How does a binder grip a surface made of exposed backbone, acidic side chains and scattered hydrophobic groups? That is the problem posed by this site on a DUF1871 family protein from Alphaproteobacteria, where two loops and their neighboring helices offer a mixture of polar and nonpolar partners.

The target sequence is: MIRKLEELKRLLLNDWDPIGVAGMPEAVDEYDAYALHLHGRLVAGASVEAVAEYLNWVVTARMELSGDLAHDREIASRAVAIYGYAD

The starting design, a 68-residue minibinder, is: SEEEAQIMKLRLQISRLRDQAAAKYKALGIEDDPEYKAVIAESKQVFSSNSPLEAYQDLKAKMAALLQ

Modelled complex:
């Protein structure tokens, strides 16, 4: 569980990164709250679509940036794969 | 590069100011304010473009002004 959450944190920082701050030491935890929220939902078996919707909502409603749902779906698919649902 | 590092730092600072401004305007019930909406629209444009350093510096100042 700790390993899956850490993998999710790295996915959001290094590959999702809607703010464009990956690589800055000051930003390493910038998306941790979103990762923690998703961790709970992924443990509960959230679908790729539900994860993508959450990620898109964060970008468009919380961060008030332009969204990229195709990118959010790609990230969501990788997030679901981390959790495998075989647990 | 040094300019790329400055832009990344400004993107982080602006993102945090935008969160604070959003919380303020939501709590006051004034999210429809035209000046607020204009600054948010500018933020979307600057972040979605290959914007120069000066655009980020200007946006930071406008975003900070929303909190005054």
């Amino acid at each position: 569980m700790i390993r899956k959450l850490e993998e999710l944190k790295r996915l959001l920082l290094n590959d999702w990164d809607p703010i464009g701050v990956a690589g800055m030491p000051e930003a390493v935890d910038e998306y941790d709250a979103y990762a923690l929220h998703l961790h709970g939902r992924l443990v509960a078996g959230a679908s790729v679509e539900a994860v993508a919707e959450y990620l898109n909502w964060v970008v468009t409603a919380r961060m008030e940036l332009s969204g990229d749902l195709a990118h959010d779906r790609e990230i969501a698919s990788r997030a679901v794969a981390i959790y495998g649902y075989a647990d | 590069s040094e300019e790329e590092a400055q832009i990344m730092k400004l993107r982080l600072q602006i993102s945090r100011l935008r969160d604070q401004a959003a919380a303020k305007y939501k709590a006051l019930g004034i999210e429809d304010d035209p000046e607020y909406k204009a600054v948010i629209a500018e933020s979307k444009q600057v972040f979605s473009s290959n914007s120069p350093l000066e655009a980020y510096q200007d946006l930071k100042a406008k975003m900070a002004a929303l909190l005054q």

Each variant is compared with its parent, the best design up to that point. All structures and binding effects here are computed, and would take experiments to confirm.

What does R18E, in the binder's first helix, do? Computed binding drops sharply. The parent's Arg18 hydrogen-bonds to the backbone of target Met63 and lies against Met63 and Leu65, whereas the variant cannot be placed reliably. Glutamate cannot donate such a bond and may be repelled by target Glu64.

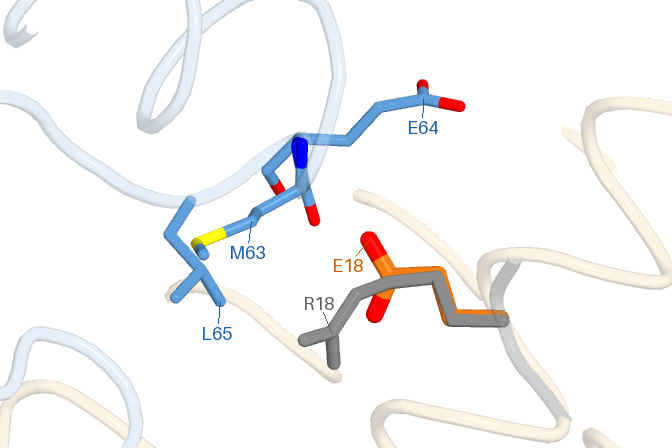
R18E is overlaid on the parent's pose, with the old side chain gray, the new one orange, and target Met63, Glu64 and Leu65 blue. The close-ups each come from a single predicted structure, whose polar contacts are dashed; the text counts only contacts that most of the models share.

And an uncharged side chain there, R18M? It too is strongly disfavored by the calculation, and its placement is uncertain. Repulsion is therefore unlikely to be the whole story, and the position seems to need a polar interaction that methionine cannot supply.

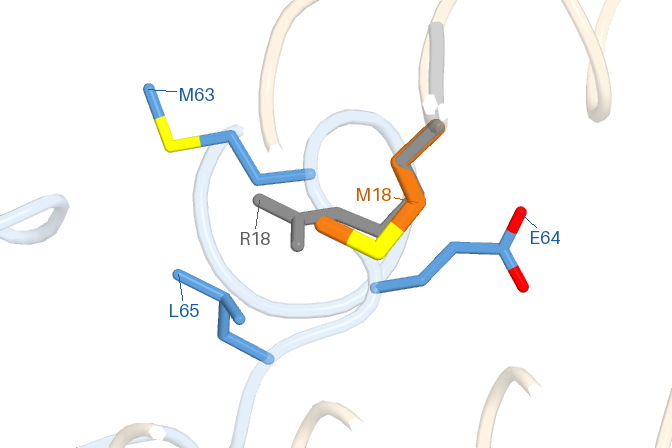
R18M is overlaid on the parent's pose beside target Met63, Glu64 and Leu65.

How does K9M, earlier in that helix, fare? The variant is predicted to bind far worse, with no dependable binding mode. Binder Lys9 rests against target Met24, which methionine could plausibly do too, so the contacts do not explain the loss.

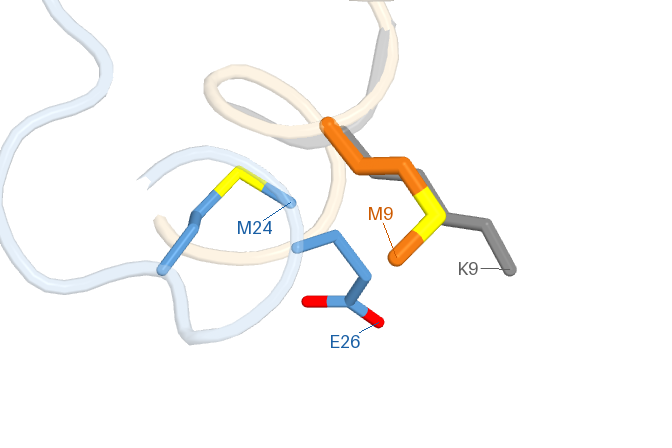
K9M is overlaid on the parent's pose near target Met24 and Glu26.

What follows from R16S, in the middle of the first helix? Computed binding falls steeply, leaving no clear pose. Binder Arg16 forms a salt bridge with target Glu30 and a hydrogen bond to the backbone of Glu26. Serine lacks the charge for the first and probably the reach for the second.

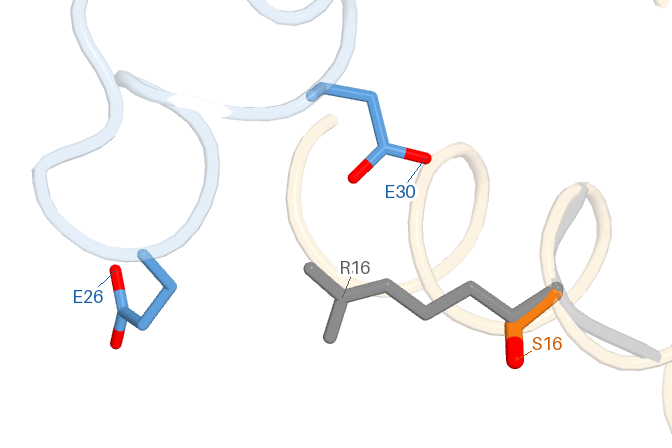
R16S is overlaid on the parent's pose near target Glu26 and Glu30.

What about M8R in the first helix with F47M in the second? The pair is predicted to bind better and becomes the parent. Binder Met8 lies against target Val21, Gly23 and Met24, while Arg8 only grazes that loop, and Met47 keeps phenylalanine's contact with target Leu65. Binder Arg18 and Ser48 gain hydrogen bonds to the backbone of target Arg62 and Ser66, respectively, though Arg18 leaves Leu65 and binder Tyr36 loses its bond to target Glu64. The new bonds may account for the gain, but neither substitution can be credited alone.

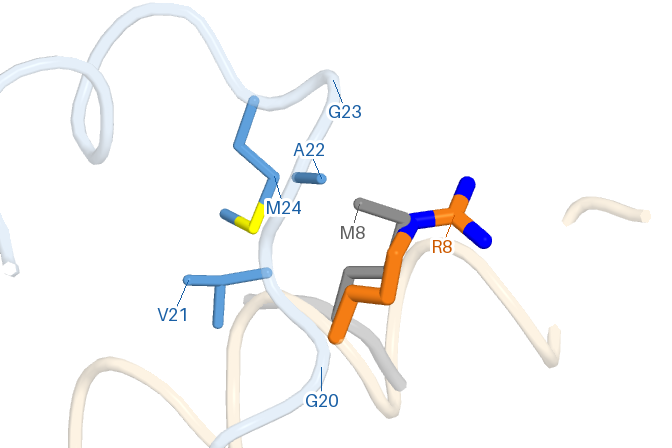
M8R is shown beside target residues Gly20 through Met24.

Does S48D, in the second helix, matter? Computed binding is essentially unchanged, and the parent stays. Serine and aspartate both touch target Ser66 and hydrogen-bond to it, including its backbone, so the charge appears to add little.

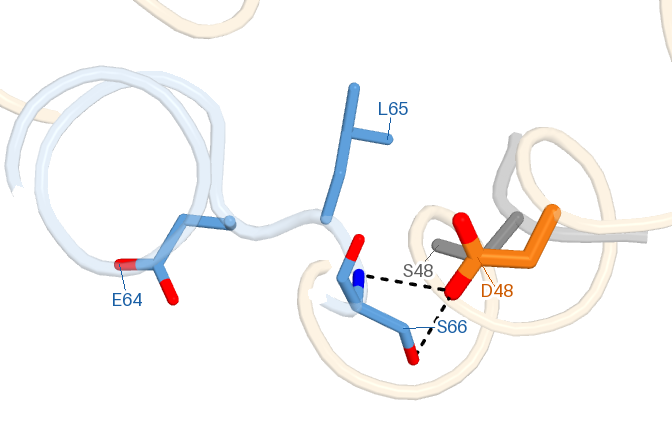
S48D is shown with target Glu64, Leu65 and Ser66.

What happens when R8M, S15K, R16E and K44E come together? The calculation strongly disfavors the set and finds no reliable pose. Glutamates replace binder Arg16 and Lys44, which face target Glu30 and Glu64, so repulsion is plausible. A long lysine also replaces the serine beside target Ile19, and position 8 reverts to methionine, so the blame cannot be apportioned.

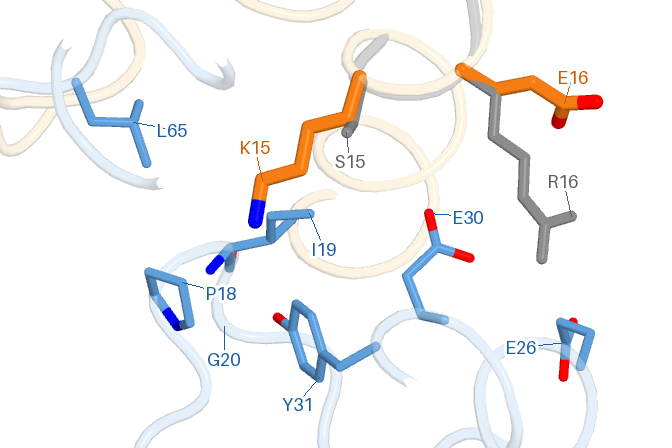
R16E and S15K are overlaid on the parent's pose, with target residues including Ile19, Glu26 and Glu30.

What if the charge is kept, as in R16K? Computed binding goes down. Lysine retains the salt bridge to target Glu30 but loses the bond to the Glu26 backbone. Arginine's broad guanidinium group seems valuable because it serves both partners at once.

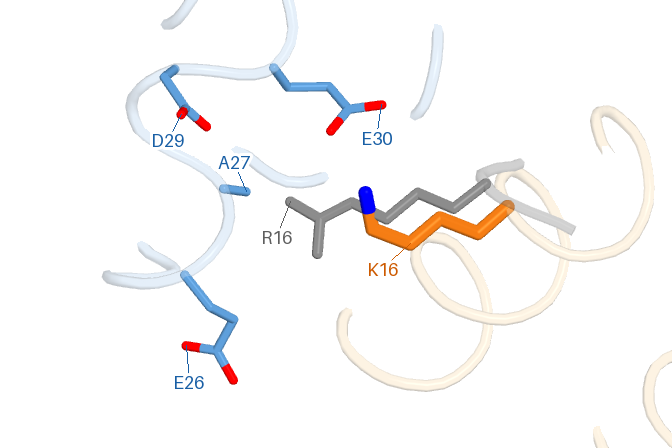
R16K is shown with target Glu26, Ala27, Asp29 and Glu30.

How does the same exchange play out at R8K? This variant is favored by the calculation and is carried forward. Where arginine only brushes the loop, lysine settles against target Gly20, Val21 and Met24 and hydrogen-bonds to the backbone of Ala22. Its slimmer tip may fit this loop more easily.

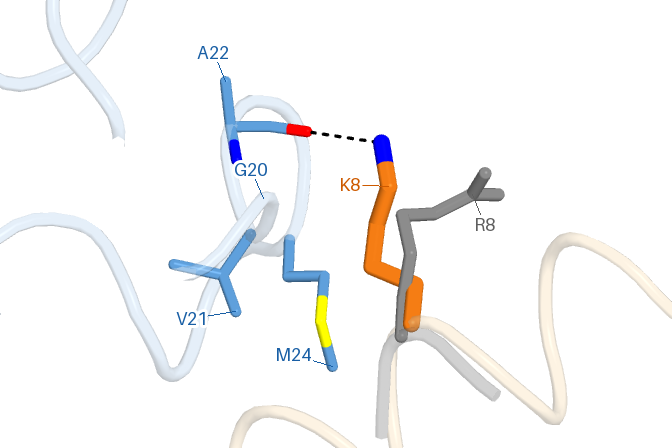
R8K is shown with target Gly20, Val21, Ala22 and Met24.

What comes of R18D? The variant is predicted to bind much worse and has no trustworthy pose. In this parent, Arg18 bonds to the backbone of target Arg62 and Met63 and forms a salt bridge with Glu64. Aspartate would forfeit these links and bring like charges together.

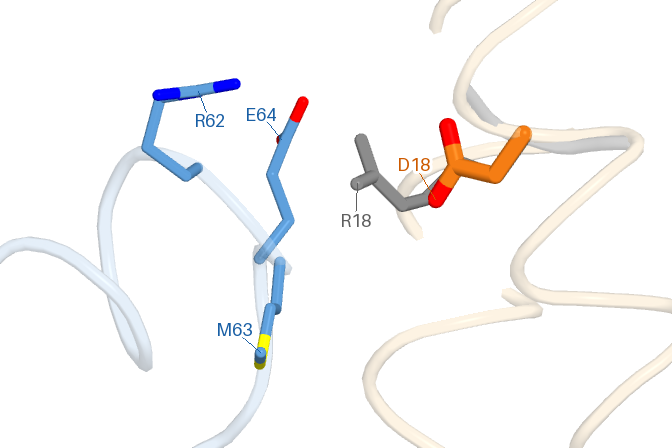
R18D is overlaid on the parent's pose beside target Arg62, Met63 and Glu64.

How do S15R and I40L, one in each helix, perform together? Computed binding declines. Binder Arg15 keeps serine's contact with target Ile19, reaches Met63 and hydrogen-bonds to Tyr34. However, binder Arg18 loses its bond to the Met63 backbone, and Leu40 makes only faint contact with target Glu64, where isoleucine sits snugly. Either substitution could be responsible, and new contacts need not repay those lost.

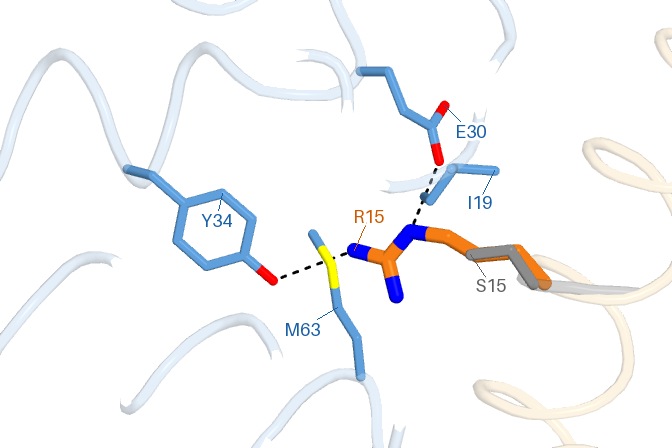
S15R is shown with target Ile19, Glu30, Tyr34 and Met63.

What is the effect of A22K, farther along the first helix? Computed binding goes up, making this the parent. Alanine has no lasting target contact, but lysine hydrogen-bonds to the backbone of target Ala61 and Arg62 and forms a salt bridge with Glu64. An ammonium group is well suited to the free carbonyls at a helix end. This apparently outweighs the loss of binder Arg18's bond to target Arg62 and of binder Met47's contact with target Leu65.

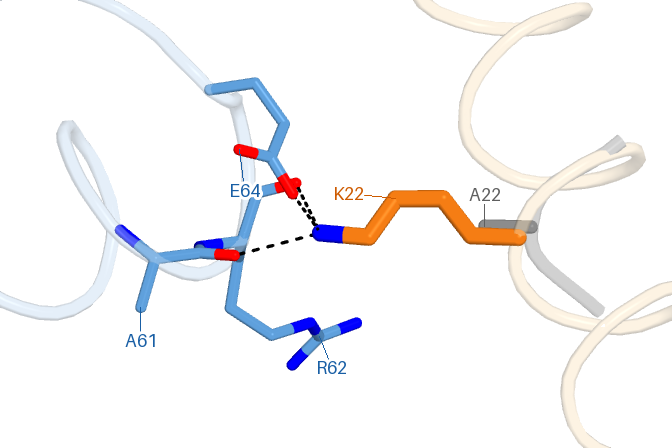
A22K is shown with target Ala61, Arg62 and Glu64.

With binder Lys22 in place, how does R18E fare? It is again heavily disfavored by the calculation, with no settled pose. The parent's Arg18 bonds to the target Met63 backbone and touches Glu64, and the added lysine evidently cannot compensate for an acid there.

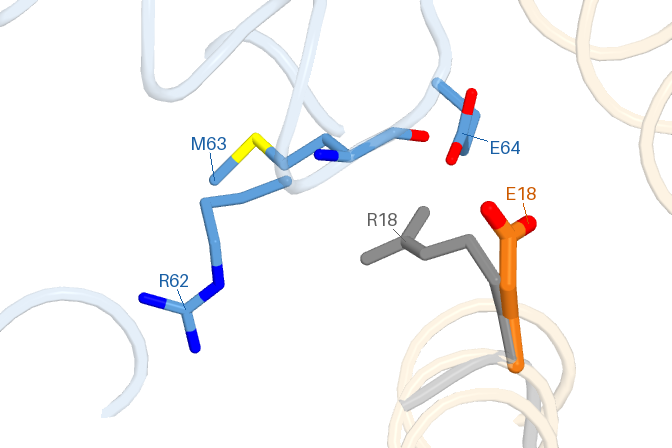
R18E is overlaid on the parent's pose near target Arg62, Met63 and Glu64.

What do R18H, D19F, S43Y and S48D do as a group? The variant is predicted to bind better, and all four are kept. Binder His18 stays against target Met63 and hydrogen-bonds to Glu64, while the bond to the Met63 backbone passes to binder Tyr43. That second-helix tyrosine also lies along target Glu64 and Leu65, where serine makes no steady contact. Binder Phe19 covers target Arg62 and Met63, whereas aspartate merely skims Arg62, and Asp48 preserves the bonds to target Ser66.

Elsewhere, binder Met47 regains target Leu65, while target Glu64 loses its salt bridge to Lys22 and its contacts with Ile40 and Lys44. Aromatic packing and the transferred backbone bond may explain why Arg18 can now be replaced, though no single substitution is isolated.

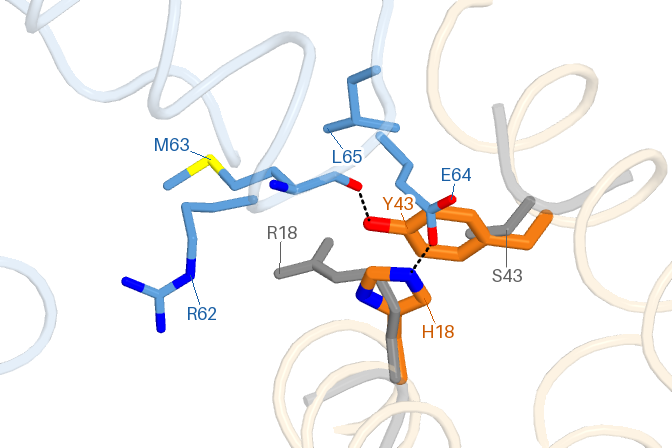
R18H and S43Y are shown with target Arg62, Met63, Glu64 and Leu65.

And the combination of K8Q, R11H, F19M and D48N? It is predicted to bind worse. Binder Gln8 bonds to the backbone of target Gly20 and Ala22, and His11 and Asn48 keep the bonds to target Ile19 and Ser66. Yet His11 lacks arginine's packing against Ile19, Met19 misses target Met63, and binder Lys44 and Met47 leave target Leu65. Lost nonpolar contact is a plausible cause.

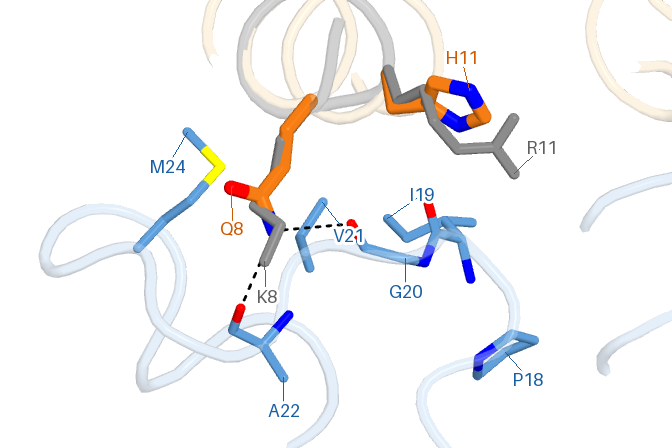
K8Q and R11H are shown with target Pro18 through Ala22 and Met24.

What does the reversal K8R do? The calculation rates it about level with the parent, so lysine stays. Arginine touches only target Met24, giving up Gly20, Val21 and the Ala22 backbone bond. The contacts do not explain the tie, and lysine's earlier advantage may depend on the rest of the binder.

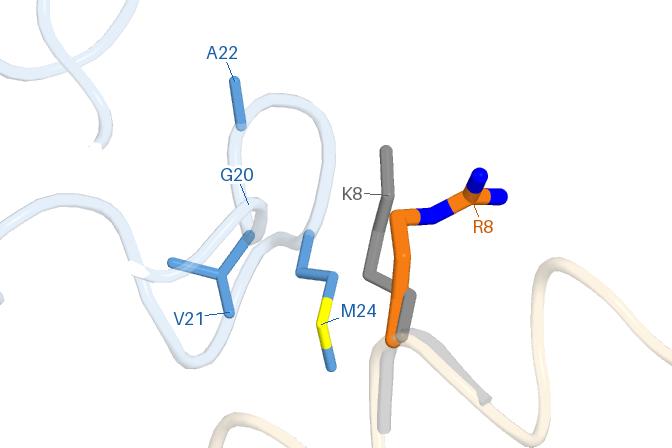
K8R is shown with target Gly20, Val21, Ala22 and Met24.

How does K44N, in the second helix, turn out? Computed binding goes down. Asparagine trades lysine's packing against target Leu65 for a hydrogen bond to the Glu64 backbone. Although binder Asp48 now touches Leu65, lysine's long hydrocarbon stem or its positive charge seems to be worth more.

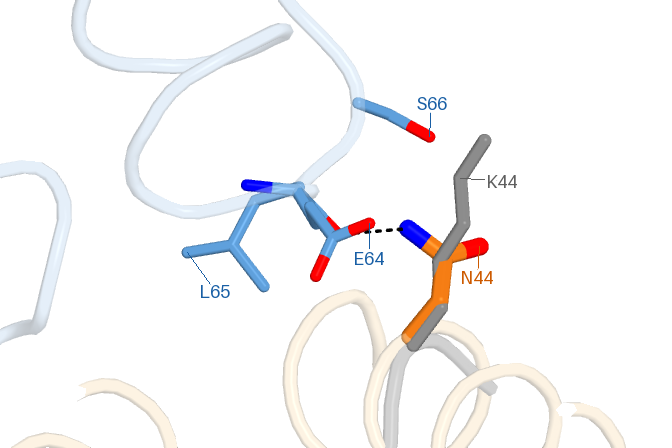
K44N is shown with target Glu64, Leu65 and Ser66.

What results from H18N with Y43W? The calculation disfavors the pair. Binder Asn18 scarcely reaches target Met63 and loses histidine's bond to Glu64. Binder Trp43 bonds to the backbone of both residues and still touches Leu65, but neither it nor Lys22 packs against Glu64, which binder Ile40 now contacts. The looser fit at position 18 may matter, but the two effects cannot be separated.

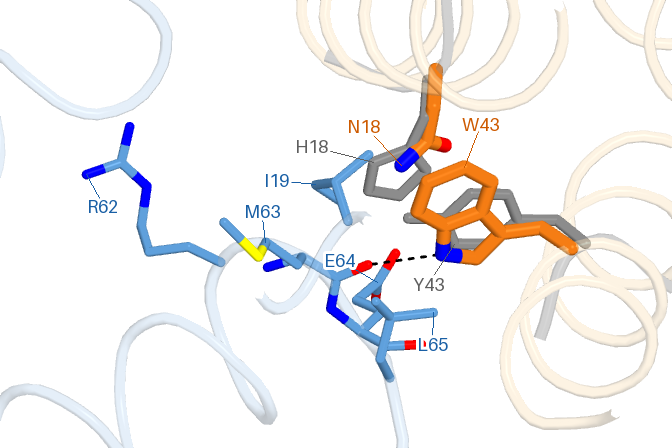
Y43W and H18N are shown with target Ile19 and Arg62 through Leu65.

The best design overall carries M8K, R18H, D19F, A22K, S43Y, F47M and S48D. It is predicted to bind far better than the start, with a confidently modelled interface.

Its sequence is: SEEEAQIKKLRLQISRLHFQAKAKYKALGIEDDPEYKAVIAEYKQVMDSNSPLEAYQDLKAKMAALLQ

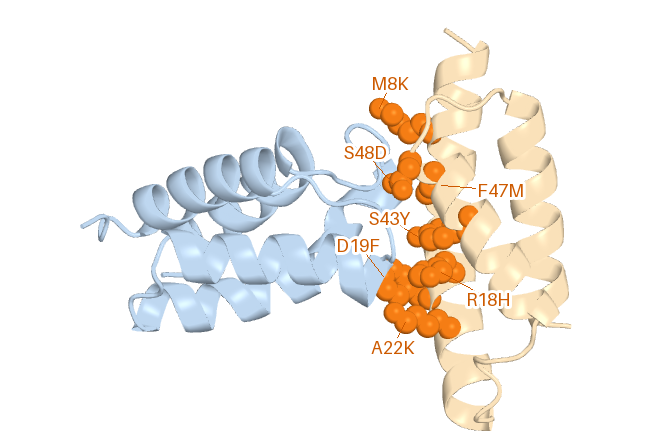
The final complex shows the target in pale blue and the binder in pale orange, with side chains that differ from the start as orange spheres.

What, then, does this target want from a binder? Along target Ile19 to Glu30, the predictions favor binder Arg16, which engages both an acid and the backbone, and Lys9, for reasons that remain unclear. Position 8 takes lysine or, in the final setting, arginine. Binder Arg11 and Ser15 against target Ile19, and the neighboring Leu12, complete this patch, though none is tested alone.

Along target Ala61 to Ser66, the predictions favor side chains that combine packing with hydrogen bonding: binder Lys22 at the target's helix end, and His18 with Tyr43, accompanied by the aromatic Phe19. Long side chains at binder positions 44 and 47 cover target Leu65, and either serine or aspartate serves at 48. The calculations argue against acids or methionine at 18, shorter side chains at 16, and giving up existing packing just to add a hydrogen bond.